Fitting an antibody to a mixed surface on a DUF4258 protein

This site on a bacterial DUF4258 domain-containing protein asks a binder to handle several kinds of chemistry at once. Exposed hydrophobic side chains lie among acidic and basic ones, so an antibody Fv must cover the greasy parts without stranding a charge away from water or a partner. Every structure here comes from computation, and each gain, loss or tie is an estimate, not a measurement.

The target sequence is: MPKAAVNASIPPAAGANAARYVTIIYTKHALEMLAQRKLKKELADECAKNPDKILPAREDKKIYLKNFGKNYLKLIISEEEKQLVVVTLYWLAKKRSEK

The starting Fv is: VH: EVQLQESGPSLVKPSQTLSLTCSVTGDSVTNVRWSWIRKFPGNKLEYMGYISSRGRTYYHPSLKSRISITRDTSKNQYYLQLNSVTTEDTATYYCASRDPDVWGAGTTVTVSS VL: DIVLTQSPATLSVTPGDSVSLSCRASQSVKNVLHWYQQKSHESPRLLIKYINTLESGIPSRFSGSGSGTDFTLSINSVETEDFGMYFCQQSFILLLTFGGGTKLEIK

Modelled complex:
Amino acid sequence: MPKAAVNASIPPAAGANAARYVTIIYTKHALEMLAQRKLKKELADECAKNPDKILPAREDKKIYLKNFGKNYLKLIISEEEKQLVVVTLYWLAKKRSEK
Amino acid sequence: EVQLQESGPSLVKPSQTLSLTCSVTGDSVTNVRWSWIRKFPGNKLEYMGYISSRGRTYYHPSLKSRISITRDTSKNQYYLQLNSVTTEDTATYYCASRDPDVWGAGTTVTVSS
Amino acid sequence: DIVLTQSPATLSVTPGDSVSLSCRASQSVKNVLHWYQQKSHESPRLLIKYINTLESGIPSRFSGSGSGTDFTLSINSVETEDFGMYFCQQSFILLLTFGGGTKLEIK
């Protein structure tokens, strides 16, 4: 079976990739970064499911950003059929003028 | 500069397979998605699917049972196969990339007896 | 599927007029909403990406705005080469969808 999410139905997505009933997969590197950078997987899952912004990145990857108050969480994601592969992640400090 | 050109038959009979080729010429582009989009009579655009730089595919759910997108990277060619066509598959077919945004000129395919 | 509803279907204007074209999404597409132009006998051309970023080579009379579910393409002082079809397109959800289009035509 592919790594794609399995759903009884496919309603319109409310929070993009999470609402498309996709499985969130973490690479070994991403899991190491979670531990090394003291990131809770719950926050990474929330960013993947319901980002505030998505931007293009190299090699057909995307940047998912979510504001958790003090900092943005940044995920590098490979979007695949019915799954999101988190390649790496880290906290991004807000710039003085950044909104 | 990257240029895309679609080629294939302009007329296909119902129940047959539509096969199109997208040839990439000019400067090389790597690590991009290569998509097939079609435009129906009446100006409706439909995103059919893509093949990624790593060879992974995504297909429109309504087409999933009869579409195949493949590639030959050594020839810089990308292929669309659409099985069991009906008159409702009559459209102009485009291949395209994003980042950079490049579209072929399009090829009109009529499905008719 | 995310449905993108464009209005009006046809917009008849005189060169020099300023116009706004609407695109409404059936659910949030965040900032991943793009605008394409297609003139007669041509392929679609990307005008604006990520709501409000002009593609290279696109005249500054084009601008985009909006958020979430409601988006607008604005053309300040329409020129004769601007007539044609305009489509919004979302890339937020894997089933990528286009709006039904707005035809901009000369009055």

Numbering is sequential along each chain and follows no antibody scheme. Binder residues carry VH or VL, and all others belong to the target.

At the start, VL Tyr50 lies across the target's Ile54, Leu55 and Pro56, with VL Val32 and VL Phe92 also against Ile54. VL Lys30 and VL Asn31 add hydrogen bonds nearby. VH Arg33, VH Arg56 and VH Lys64 form salt bridges with Asp60, Glu80 and Glu81, respectively. Each round alters the best design so far and is judged against it.

Round 1 pairs VH R54P with VL Q27E, and the variant is predicted to bind far worse. VH Arg54 sits near the like charge of Lys61, so removing it might seem attractive, and VL Gln27 has no steady contact. The variant cannot be placed reliably on the target. Proline may distort CDR-H2, although the added acid could also contribute.

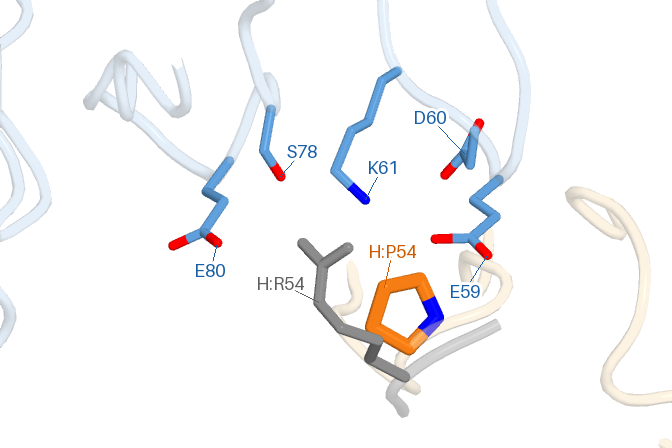
VH R54P is overlaid on the earlier pose near Asp60, Lys61 and Glu80, with the old side chain gray, the new one orange and target residues blue. Here and below, any dashes link polar atoms that lie close in one sampled model; some don't hold up in repeat predictions, and the text doesn't count them.

Round 2 brings VL I93R and VL L95P, which together are predicted to impair binding. VL Ile93 rests against Arg20, while VL Leu95 makes no steady contact. The new pose is uncertain. An arginine facing Arg20 could be repelled, and proline could bend CDR-L3 out of shape.

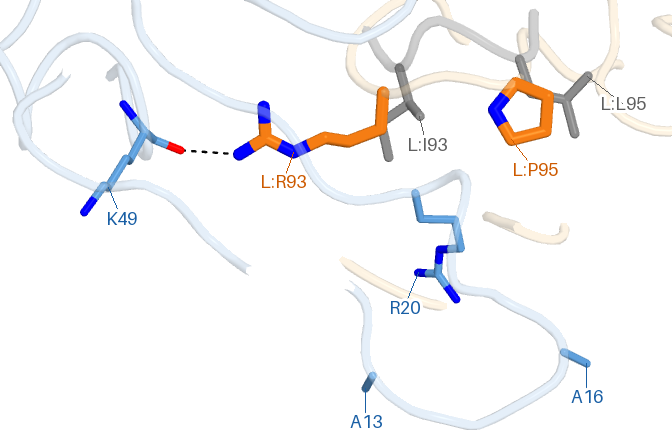
VL I93R and VL L95P are shown with the target's Ala16, Arg20 and Lys49.

With VH N31S, VL K30R and VL V32A, round 3 is expected to give a weaker binder. VL Arg30 keeps the lysine's hydrogen bonds to Asn50 and the Pro51 backbone. VL Ala32, however, loses the valine's contact with Ile54, and VH Ser31 only grazes Glu59, without the asparagine's backbone hydrogen bond to Asp60. The pose shifts. Uncovering Ile54 is a plausible cost, but the swaps cannot be separated.

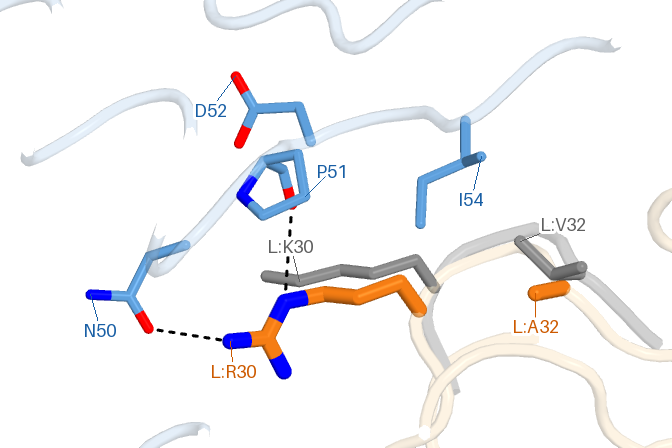
VL K30R and VL V32A are shown with the target's Asn50, Pro51 and Ile54.

Round 4 tries VH N31K and VL Q27I, leaving predicted binding about the same. VH Lys31 merely brushes Glu59 and Asp60, giving up the backbone hydrogen bond and gaining no salt bridge. VL Ile27 finds a new contact with Ala16. A loss and a gain may cancel, or neither may matter much.

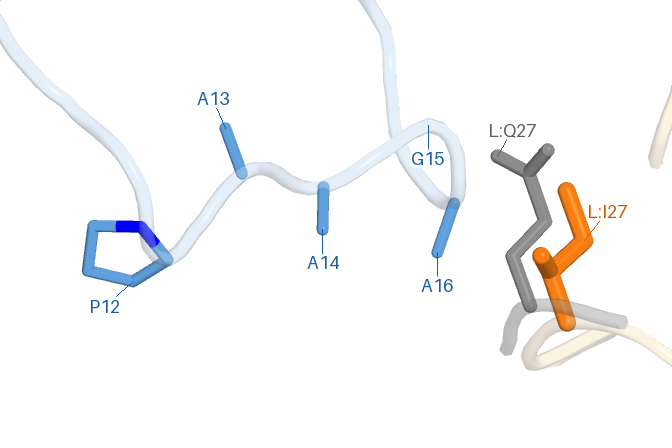
VL Q27I is shown with the target stretch from Pro12 to Ala16.

In round 5, VH N31D and VL Y50R make the design far less likely to bind, by the model. No dependable pose emerges. The tyrosine ring covers Ile54, Leu55 and Pro56, a job poorly suited to a flexible, charged arginine. VH Asp31 also brings an acid toward Glu59 and Asp60, so either swap could do harm.

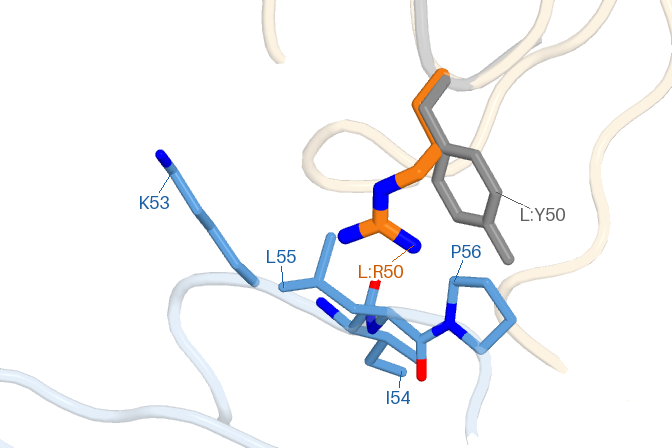
VL Y50R is overlaid on the earlier pose beside Ile54, Leu55 and Pro56.

Round 6 combines VH S53Y with VL L94R, and the pair is predicted to impair binding severely. VH Ser53 lightly touches Glu59 and Asp60, and VL Leu94 leans on Glu81. Arginine looks like a natural partner for that glutamate, but the pose is too uncertain to show any pairing. The bulky tyrosine may crowd the acidic loop, or the arginine may not fit.

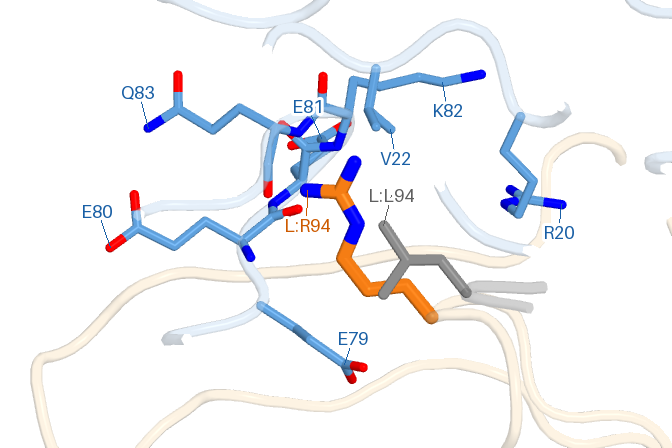
VL L94R is overlaid on the earlier pose near Arg20, Glu79 and Glu81.

Round 7 introduces VL I51G, VL T53I and VL I93V, and the result is predicted to bind better. VL position 51 has no steady contact before or after. VL Ile53 just reaches Leu55, which the threonine did not, and VL Val93 skims Ala19 and Arg20 where isoleucine pressed against Arg20. The pose shifts, and VH Arg54 no longer sits close to Lys61. The benefit may come from this reseating as a whole. All three swaps are carried forward.

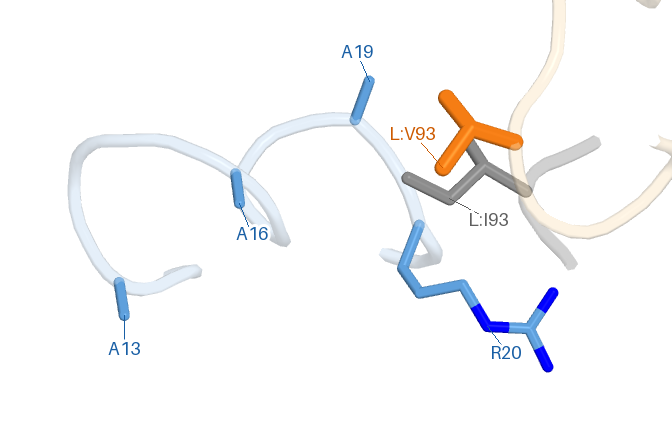
VL I93V is shown with the target's Ala16, Ala19 and Arg20.

Round 8 tests VH N31S and VH V32G, with no clear change in predicted binding. In the shifted pose, neither asparagine nor serine at VH position 31 holds a steady contact. Glycine gives up most of VH Val32's contact with Asp60, suggesting that this contact contributes little. Neither swap is kept.

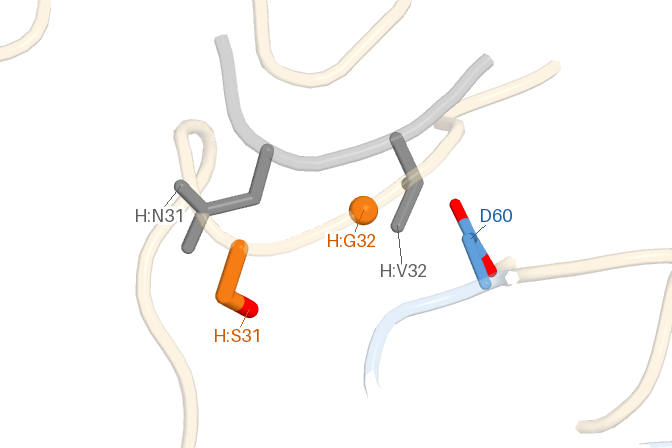
VH N31S and VH V32G are shown with the target's Asp60.

After VL E55A and VL F92Y in round 9, the design is expected to be a stronger binder. VL position 55 makes no steady contact in either form. VL Tyr92 keeps an aromatic ring on Ile54, but loses the phenylalanine's contact with Arg20 and its backbone hydrogen bond to that residue. Elsewhere, VH Asp99 comes near the like charge of Asp60. These contacts do not explain the gain. Both swaps join the best design so far.

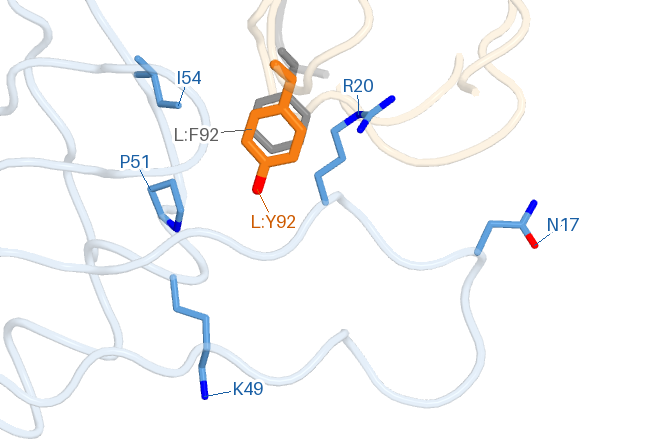
VL F92Y is shown with the target's Arg20, Pro51 and Ile54.

Round 10 makes VH T57V and VL N31S, and the variant is expected to be a much weaker binder. VH position 57 only grazes Glu81, as threonine or valine. VL Ser31 retains the hydrogen bond to the Ile54 backbone but loses the asparagine's contact with Lys53. That loss is the visible suspect, though it seems small for so large a drop.

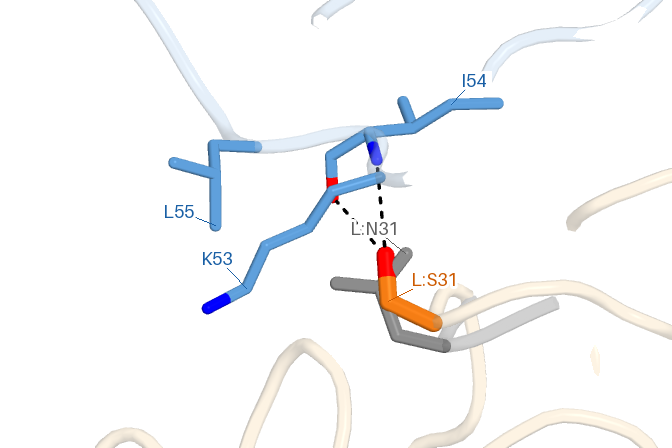
VL N31S is shown with the target's Lys53, Ile54 and Leu55.

The swaps of round 11, VH D99Y and VL L95P, leave the Fv much less likely to bind, by the model. Its position on the target becomes unclear. VH Asp99, although near Asp60, forms a salt bridge with Lys62 that tyrosine cannot replace. The proline also appeared in round 2, so strain in CDR-L3 is a competing explanation.

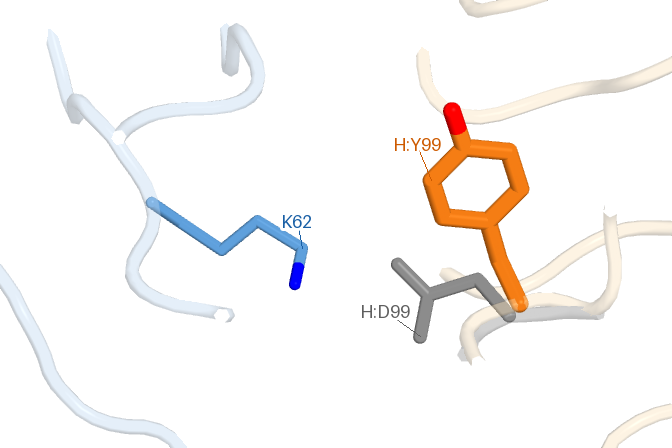
VH D99Y is overlaid on the earlier pose beside Lys62.

Round 12 joins VH N31S to VL L95I, a combination predicted to improve binding. The direct changes are modest: VH Ser31 brushes Asp60, and VL Ile95, like the leucine, has no steady contact. Elsewhere, VH Arg33 gains salt bridges with Asp60 and Glu79, and VL Leu94 settles against Ala19. The swaps may work by adjusting their neighbors. Since VH N31S brought no gain with its earlier partners, VL Ile95 may matter, but it is never tested alone. Both are carried forward.

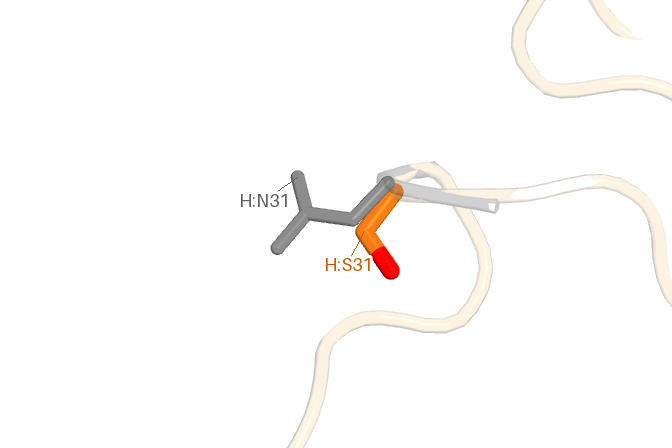
VH N31S is shown with the old binder laid onto the new pose and no target residue close enough to draw.

With VL K30I and VL Y50E, round 13 gives a design predicted to bind far worse. It has no trustworthy pose. Isoleucine cannot make the lysine's side-chain hydrogen bonds around Asn50 and Pro51, and glutamate offers a charge where the tyrosine covered Ile54, Leu55 and Pro56. Both charges at VL position 50 have now accompanied large predicted losses, consistent with a need for the ring.

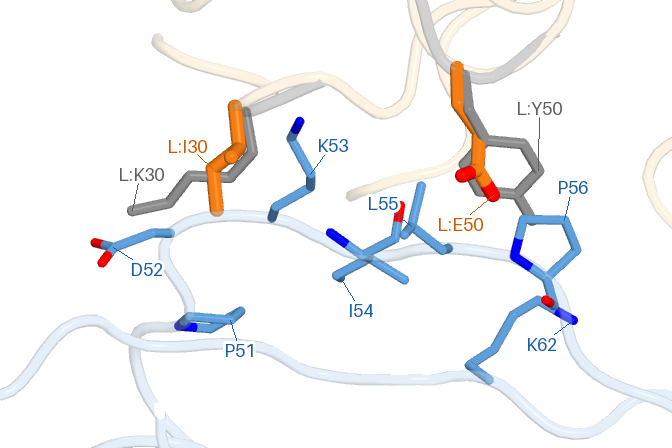
VL Y50E and VL K30I are overlaid on the earlier pose along the target stretch from Pro51 to Pro56.

In round 14, VH R54N and VL Y92D are predicted to impair binding sharply. By now VH Arg54 forms a salt bridge with Glu80, while VL Tyr92 lies on Ile54 and again has a backbone hydrogen bond to Arg20. The variant's pose is unresolved. Asparagine lacks the charge for that bridge, and aspartate is a poor cover for Ile54, so both are plausible causes.

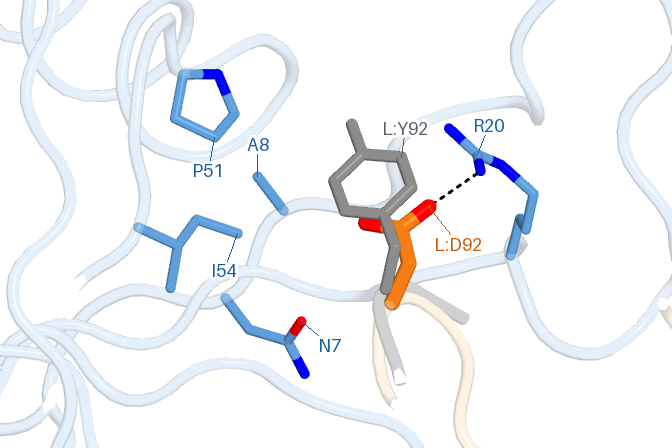
VL Y92D is shown with the target's Arg20, Pro51 and Ile54.

Round 15 applies VH D101W and VL V93S, and the design is about as likely to bind as before, by the model. The tryptophan reaches Pro56, where the aspartate had no steady contact. Meanwhile, serine only skims Ala19 and Arg20 where valine rested on Arg20, and VH Arg33 loses its bridge to Asp60. The gain and losses may offset each other, and the swaps are dropped.

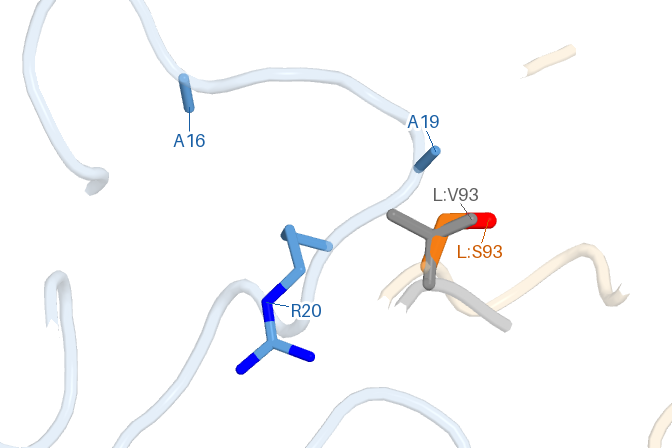
VL V93S is shown with the target's Ala16, Ala19 and Arg20.

Round 16 makes VH R54K and VL S28A, yielding what is expected to be a weaker binder. Lysine preserves the salt bridge with Glu80, and VL position 28 has no steady contact either way. However, the neighboring VH Arg56 loses its bridge to Glu81. Arginine at VH position 54 may therefore offer a helpful geometry as well as a charge.

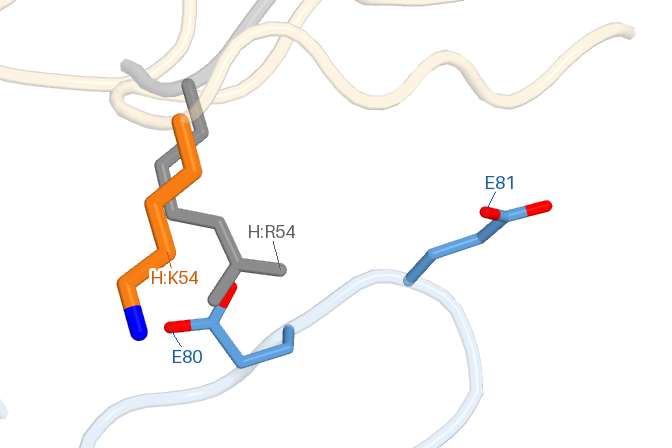
VH R54K is shown with the target's Glu80 and Glu81.

The best design overall comes from round 12. It carries VH N31S and VL I51G, T53I, E55A, F92Y, I93V and L95I, has a confidently modelled interface, and is predicted to bind far better than the start.

Its sequence is: VH: EVQLQESGPSLVKPSQTLSLTCSVTGDSVTSVRWSWIRKFPGNKLEYMGYISSRGRTYYHPSLKSRISITRDTSKNQYYLQLNSVTTEDTATYYCASRDPDVWGAGTTVTVSS VL: DIVLTQSPATLSVTPGDSVSLSCRASQSVKNVLHWYQQKSHESPRLLIKYGNILASGIPSRFSGSGSGTDFTLSINSVETEDFGMYFCQQSYVLILTFGGGTKLEIK

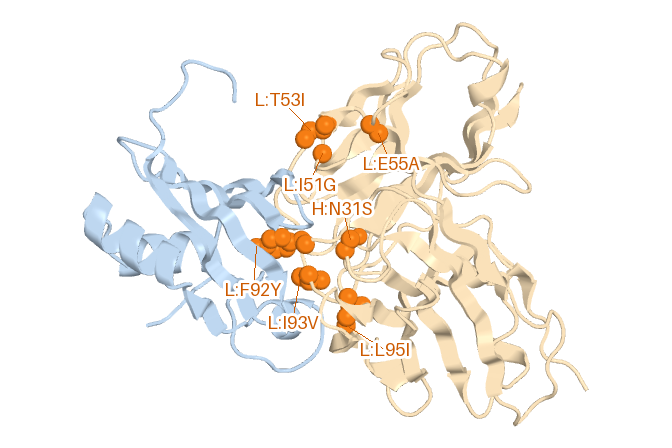
The whole final complex is shown with the target pale blue, the binder pale orange and the side chains that differ from the start as orange spheres.

Because swaps always come in groups, the preferences at individual positions remain inferences. Over the target's Ile54, Leu55 and Pro56, the predictions favor aromatic and hydrophobic cover from VL Tyr50, VL Tyr92 and VL Val32. Along the edge of that patch, they favor hydrogen bonds from VL Lys30 to Asn50 and Pro51, and from VL Asn31 to the Ile54 backbone. Near Ala19 and Arg20, uncharged side chains such as VL Val93 and VL Leu94 fit well.

On the charged side, the predictions favor VH Arg33 facing Asp60 and Glu79, VH Arg54 facing Glu80, VH Arg56 facing Glu81 and VH Asp99 facing Lys62. They disfavor designs with a charge at VL positions 50 or 92, arginine at VL 93 or 94, smaller residues at VL 31 or 32, proline at VL 95, or any tested replacement of VH Arg54. What they favor overall is to preserve the aromatic cover and charge pairs while adjusting the residues around them.